# Editing an antibody Fv against a Thomasclavelia DNA-packaging protein

The target was a DNA-packaging protein from Thomasclavelia, possibly a single domain of it.

Target: MDQKNKSFYLEKIKILLDIDDTDIYDSKIEILLSGAINTLKKAGIPEIEKDSELATNYAICLALETSKLMDMDFNSDILQRLYITSVVTLRTEFTDEK

Starting Fv: VH: EVQLVESGGGLVKPGGSLKLSCTASGFTFSKYWMSWVRQTPEKRLEWVAFISKDGSEKYYPDTVKGRFTISRDNAENTLYLQMSSLKSEDTAIYYCARLFDRIIKYWGLGTTLTVSS VL: DIQMTQSPSSLSASLGGRVTITCKASQDVYMDLAWYQHKPGKGPRLLIHYAALLKPGIPSRFSGSGSGRDYSFSISNLEPEDVATYYCLQDYDGWSFGAGTKLELK

A model of the two together, with the target as the first chain:
């Protein structure tokens, strides 16, 4: 993932996890982002560009996967529901193409 | 605590000029895009300007382009809106807004501009 | 440019009741939609972003849903402090605000 996509998704992850008021997690999120991307690839979701119509759905998936890797209590029932919907949307878009 | 305090509003004649200020506190000002958004007397919200973190990128809708200039002073934690060639349509409450990923998470209290003869 | 059609323009409801406000976009906005509350003499307040995600500290009686072009915002168990004007905002392509919905209590 190139630097422009990393910066775009870093910002979205931060606001989805309500940590946009600080940069203390930025380096940790950037390191963990590769793990989150690979987890989603194994689930049939490829890397998605920042200008894609699906960028927000992908960001929701990255935020939840990153939060798991950070071992932090980012408990939001709504974020988990958005994650499930986003996973279904993304897998439908790419399963039919392959 | 995030605070955004606008000032500089007032009564101005058509064709006049006015400069609005917004003083920011409770966060690192230079790390955020900022915006001006206005509420018309009809209670419509309208985007007025965006400015990047370092002030190098500025964006305006056609309705104000060429007449309004957004700027910032990161050393003084202050956002500005220089307005010229004011029209009655510019009558509004002007809000300072802090952006993150295009989302307005924090708004100021607003400052009122009235343009009338 | 994306146009947001917000309905209704005003509504009146009883304490403890439920209201629903809708925004329809002229094209898909892919859940890049937020809801704001505005009271006179105060700045607008973010309630919901990404169509359904409550900002921390916002009561759970506020809710949002929708996808594509069609989005809804609801308030249940209405309280006196809910008297306000509510706006949607899409940020998928530029910014477009809905025209607002003024909520009053009967």
């Amino acid at each position: 993932m190139d630097q422009k996509n990393k910066s775009f998704y870093l910002e979205k992850i931060k606001i989805l996890l309500d940590i946009d008021d600080t940069d203390i997690y930025d380096s940790k999120i950037e390191i963990l982002l590769s793990g989150a991307i690979n987890t989603l690839k194994k689930a049939g979701i490829p890397e998605i560009e920042k200008d894609s119509e699906l960028a927000t759905n992908y960001a929701i998936c990255l935020a939840l996967e990153t939060s798991k890797l950070m071992d932090m209590d980012f408990n939001s029932d709504i974020l988990q529901r958005l994650y499930i919907t986003s996973v279904v949307t993304l897998r439908t878009e790419f399963t039919d193409e392959k | 605590e995030v605070q955004l305090v606008e000032s500089g509003g007032g009564l101005v004649k058509p064709g006049g000029s006015l400069k609005l200020s917004c003083t920011a506190s409770g966060f690192t000002f230079s790390k955020y895009w900022m915006s001006w958004v206005r509420q018309t007397p009809e209670k419509r919200l309208e985007w007025v300007a965006f400015i990047s973190k370092d002030g190098s990128e500025k964006y305006y809708p056609d309705t104000v382009k060429g007449r309004f200039t957004i700027s910032r002073d990161n050393a003084e934690n202050t956002l500005y809106l220089q307005m010229s060639s004011l029209k009655s349509e510019d009558t509004a409450i002007y809000y300072c807004a802090r952006l993150f990923d295009r989302i307005i998470k924090y708004w100021g209290l607003g400052t009122t501009l009235t343009v009338s003869s | 440019d994306i146009q947001m059609t917000q309905s209704p323009s005003s509504l009146s409801a009883s304490l403890g009741g439920r209201v629903t406000i809708t925004c329809k976009a002229s094209q898909d906005v892919y859940m890049d939609l937020a809801w704001y509350q505005h009271k006179p003499g105060k700045g607008p307040r973010l309630l919901i972003h990404y169509a359904a995600l409550l900002k921390p500290g916002i009561p759970s009686r506020f809710s949002g849903s929708g996808s594509g072009r069609d989005y809804s915002f609801s308030i249940s168990n209405l309280e006196p402090e809910d008297v306000a004007t509510y706006y949607c905002l899409q940020d998928y392509d530029g910014w477009s605000f809905g025209a607002g919905t003024k909520l009053e209590l009967k």

The site combined hydrophobic helical residues (I15, L16, I78, L79, L82) with an acidic loop (D18, D20, D21), and also included E11, K12, D23, E53 and T56. Binder residues are prefixed H: (heavy) or L: (light), target residues carry no prefix, and numbering is sequential along each chain. All structures and binding changes were computed, not observed. Each mutant was built on the running best, initially the starting Fv.

## 1. H:R102A + L:Y50I

H:R102, in CDR-H3, lay near the like-charged K12, while L:Y50, in CDR-L2, packed against I15, L16 and T56. The mutant was predicted to underperform the running best by a wide margin. It could not be placed confidently. Losing the aromatic ring may have outweighed any relief of repulsion, but the edits were not separated.

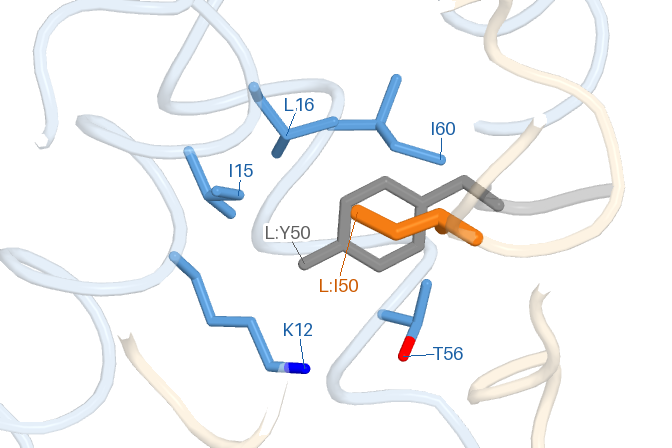
L:Y50I near I15, L16 and T56, with the old side chain gray, the new one orange and target residues blue. These views use one predicted model apiece and draw its polar contacts as dashes; only those that persist from model to model count as bonds in the text.

## 2. H:D101F + L:Y30G

H:D101, in CDR-H3, formed a salt bridge with K12 and sat near the like-charged E11. L:Y30, in CDR-L1, hydrogen-bonded to E53 and rested against it. After these edits, the binder was expected to hold the target more loosely than the running best. No reliable pose emerged, perhaps because both edits removed polar anchors.

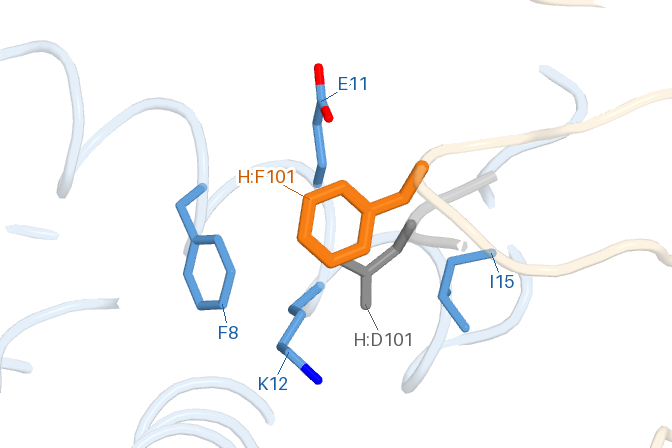
H:D101F beside F8, E11, K12 and I15.

## 3. L:M31I

L:M31, in CDR-L1, only grazed N57 and L82. Predicted binding rose, and the mutant became the running best. The isoleucine packed against T56, suggesting that a compact, branched side chain fitted here better than flexible methionine.

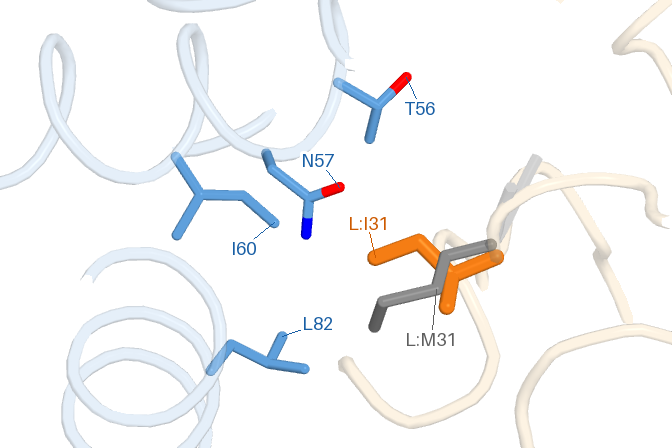
L:M31I among T56, N57, I60 and L82.

## 4. H:F100W + H:I103V

In CDR-H3, H:F100 lay against E11, K14, I15 and D20, and H:I103 against I15. Versus the running best, the mutant was predicted to bind far worse. Its placement was uncertain. Enlarging one side chain while shortening the other may have spoiled the fit around I15.

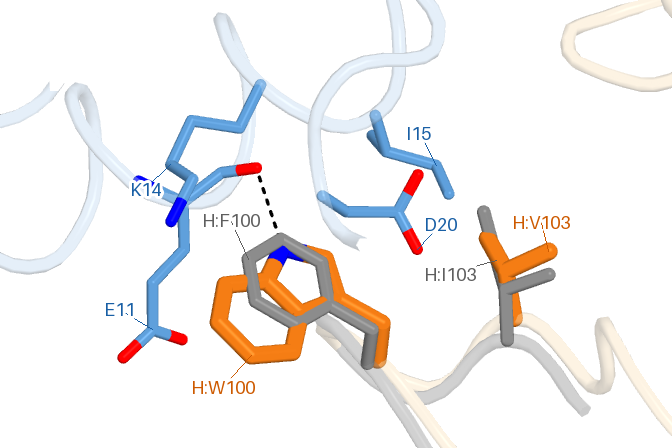
H:F100W + H:I103V around E11, K14, I15 and D20.

## 5. H:I103V + L:I31F

H:I103 contacted I15, and L:I31 contacted T56. This pair underperformed the running best in the prediction. Valine still reached I15, while phenylalanine met N57 instead of T56, a shift that may explain the decline. Because valine was compatible with a pose here, tryptophan seemed the likelier source of mutant 4's disruption.

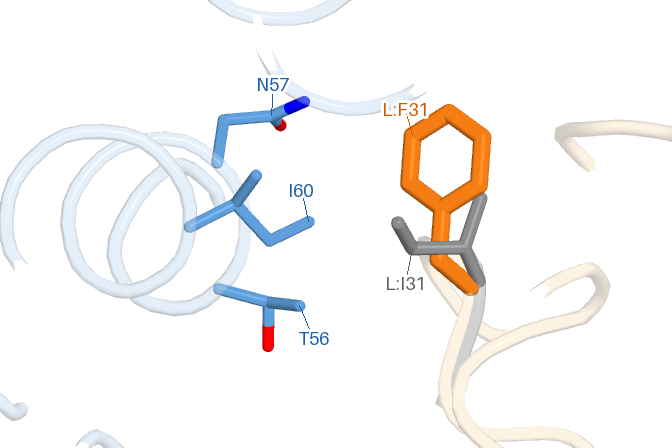
L:I31F beside T56, N57 and I60.

## 6. H:D101E + L:Y30G

These edits lengthened the acidic partner of K12 and removed the tyrosine bonded to E53. The modelled hold on the target was much looser than that of the running best. No dependable pose was found. Retaining the charge was therefore insufficient, at least without L:Y30.

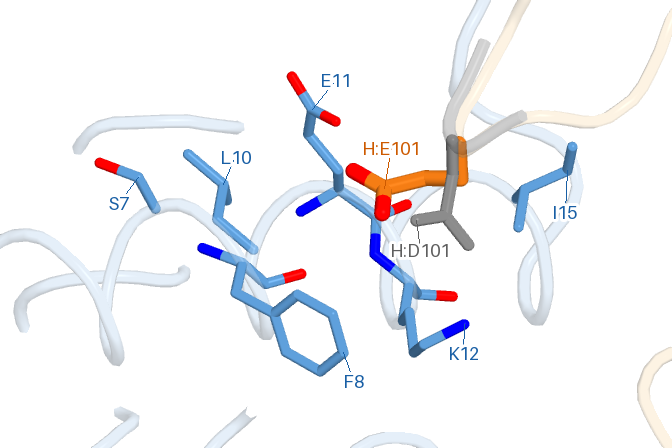
H:D101E near E11, K12 and I15, with the mutant laid onto the earlier design's pose.

## 7. L:D32P + L:Y50F

L:D32, in CDR-L1, hydrogen-bonded to T56, which L:Y50 also contacted along with I15 and L16. Computed binding went up, and both edits joined the running best. Proline packed against T56, and phenylalanine kept the tyrosine's partners. Shedding a charge and a hydroxyl may have suited this largely nonpolar patch, and proline may have stiffened the loop, but neither edit could be credited alone.

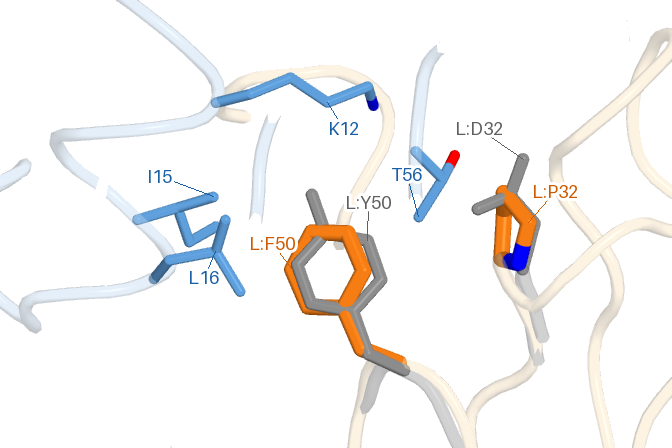
L:Y50F + L:D32P beside K12, I15, L16 and T56.

## 8. H:R98K + L:F50S

H:R98, in CDR-H3, formed salt bridges with D20 and D21, while L:F50 covered I15, L16 and T56. Compared with the running best, the mutant was expected to bind worse. Lysine retained only D21, and serine merely brushed L16 and L82. H:D101 also lost its packing with E11, and H:K105 its D18 salt bridge and D20 packing. Both arginine's broad charged group and the aromatic ring were plausibly missed.

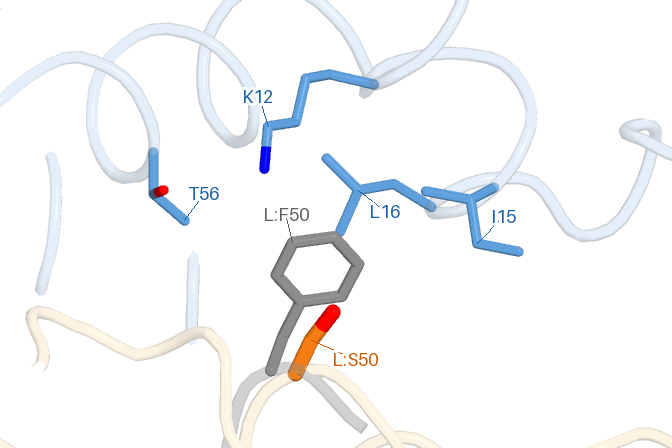
L:F50S near K12, I15, L16 and T56.

## 9. H:L99V + L:K55R

Neither H:L99, in CDR-H3, nor L:K55, in CDR-L2, touched the target consistently. The mutant was predicted to outperform the running best and replaced it. The new residues made no lasting contact either, so contacts did not explain the gain. An indirect effect on loop shape or charge was possible.

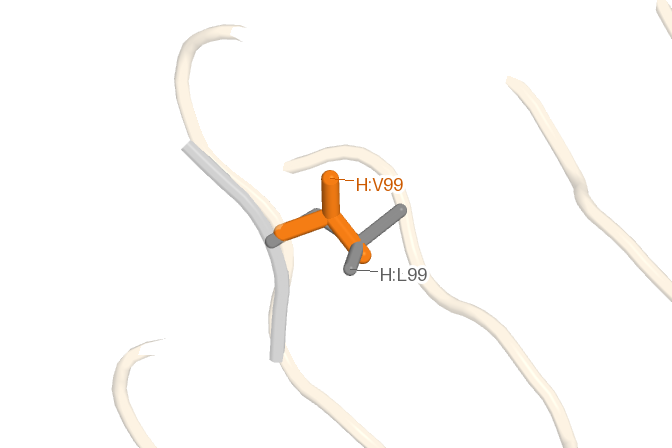
H:L99V, with no target residue close enough to be drawn.

## 10. H:Y32V

H:Y32, in CDR-H1, hydrogen-bonded to the backbone of D20. With valine in its place, the binder was predicted to grip far more loosely than the running best. Valine made no persistent contact, and presumably lacked both the reach and the shape of tyrosine against the acidic loop.

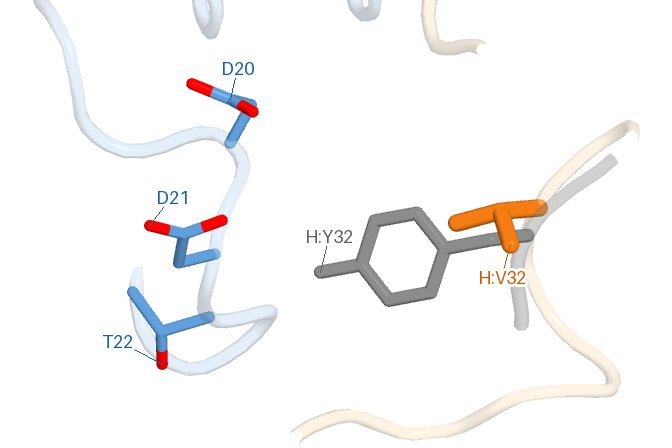
H:Y32V beside D20, D21 and T22.

## 11. H:Y106H + L:L53Y

H:Y106, in CDR-H3, hydrogen-bonded to D21, and L:L53, in CDR-L2, nestled against L16, I78 and L79. Predicted binding fell. Histidine scarcely reached D21, whereas the new tyrosine kept leucine's partners, added L82, and hydrogen-bonded to N75 and the L16 backbone. L:R55 gained bonds to D18 and the I15 backbone, while H:D101 lost its packing with I15. The added contacts may not have repaid the lost D21 bond, or the larger ring may have fitted awkwardly.

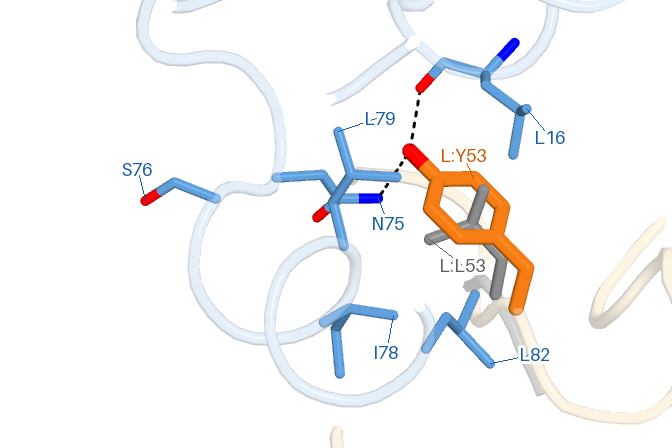
L:L53Y among L16, N75, I78, L79 and L82.

## 12. H:D101Y

In the running best, H:D101 paired with K12 and packed against E11, K12 and I15. Against that design, the mutant was computed to bind far worse. It had no trustworthy pose. This single edit suggested that the small acid was valuable despite the nearby E11.

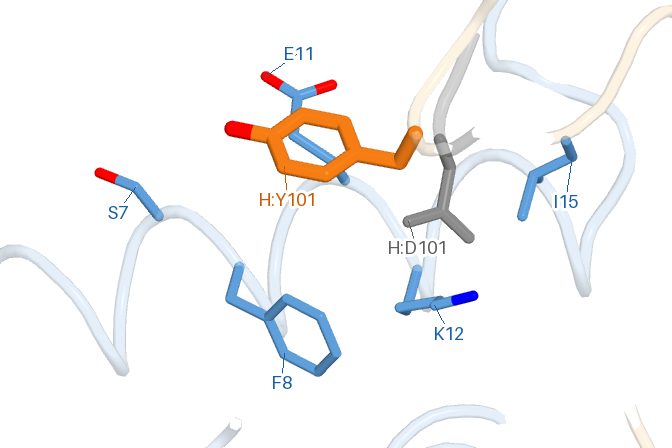
H:D101Y near F8, E11, K12 and I15.

## 13. H:K105G + L:Y92A

H:K105, in CDR-H3, formed salt bridges with D18, D20 and D21, whereas L:Y92, in CDR-L3, only skimmed E53. The mutant fell far short of the running best in the prediction. Neither replacement held a contact, and the L:Y30–E53 hydrogen bond and the L:I31–T56 and L:L53–L16 packing disappeared. L:R55 picked up D18 and D20, and L:L53 reached L82, without compensating. Losing the lysine was the likelier cause, although it was not isolated.

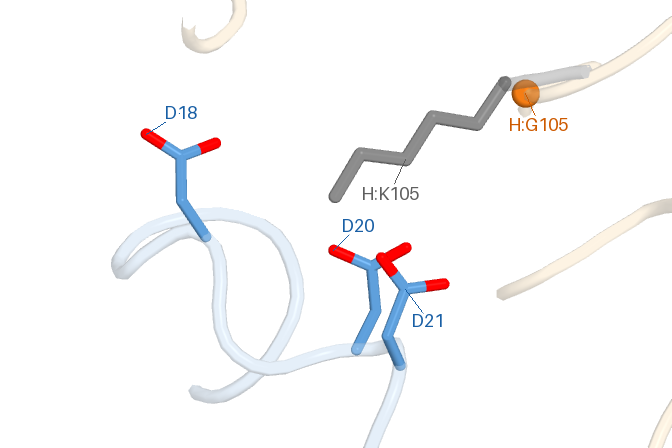
H:K105G beside D18, D20 and D21.

## 14. H:Y32R

This edit put a positive charge in place of the tyrosine bonded to the D20 backbone. The expected hold was much weaker than that of the running best. Arginine preserved the hydrogen bond, so contacts did not account for the drop. Together with H:Y32V, this suggested that the ring itself mattered.

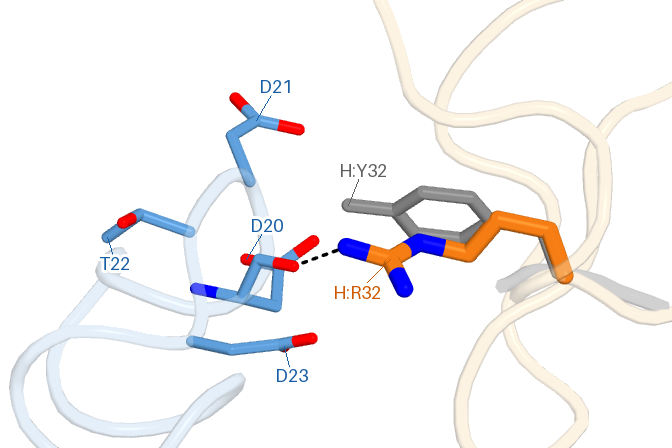
H:Y32R beside D20, D21, T22 and D23.

## 15. H:D101F

Here the aspartate paired with K12 became phenylalanine, with L:Y30 left intact. Predicted binding dropped sharply. The pose was again uncertain, as with every replacement tried at this position, implying that both the size and the charge of aspartate suited it.

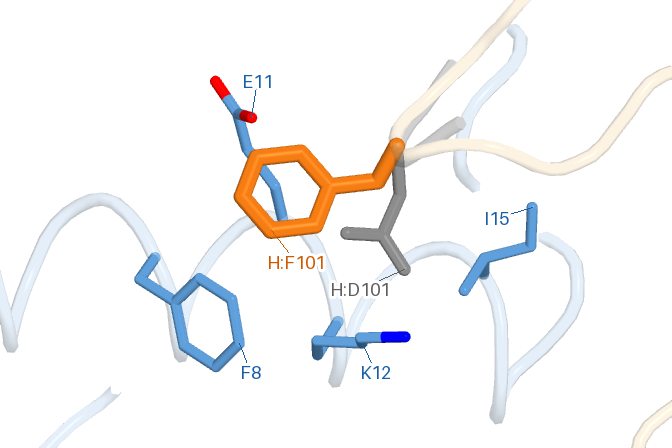
H:D101F near F8, E11, K12 and I15.

## The best design and the target's preferences

Mutant 9 was the overall best, carrying H:L99V + L:M31I + L:D32P + L:Y50F + L:K55R. It had a confidently modelled interface and was predicted to bind far better than the starting Fv.

Final Fv: VH: EVQLVESGGGLVKPGGSLKLSCTASGFTFSKYWMSWVRQTPEKRLEWVAFISKDGSEKYYPDTVKGRFTISRDNAENTLYLQMSSLKSEDTAIYYCARVFDRIIKYWGLGTTLTVSS VL: DIQMTQSPSSLSASLGGRVTITCKASQDVYIPLAWYQHKPGKGPRLLIHFAALLRPGIPSRFSGSGSGRDYSFSISNLEPEDVATYYCLQDYDGWSFGAGTKLELK

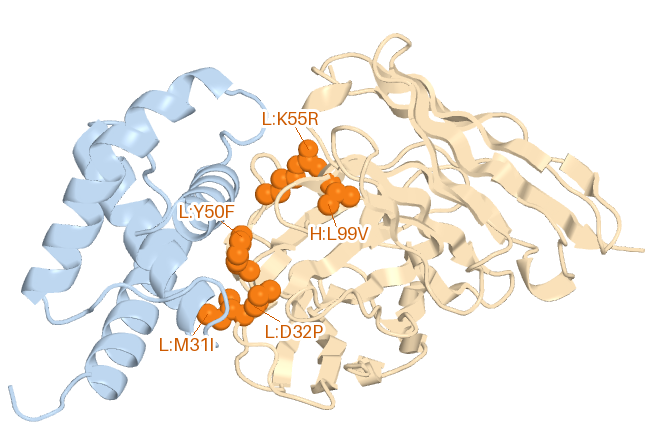
The final complex, with the target pale blue, the binder pale orange and side chains that differ from the start as orange spheres.

At the acidic loop, the predictions favored positive charges at H:R98 and H:K105, supported by hydrogen-bonding tyrosines at H:Y32 and H:Y106. Beside K12 they favored the short acid H:D101, and at E53 the tyrosine L:Y30. The hydrophobic surface and neighboring T56 were best served by closely fitting nonpolar side chains: aromatic at H:F100 and L:F50, branched at H:I103, L:I31 and L:L53, and proline at L:P32. H:V99 and L:R55 accompanied a gain without steady contacts.

The clearest changes to avoid were aromatics at H:D101 and replacement of H:Y32, even by a residue of attractive charge. Paired edits also argued, less firmly, against losing the ring at L:F50, removing the charge at H:K105, or adding bulk at H:F100 or L:I31.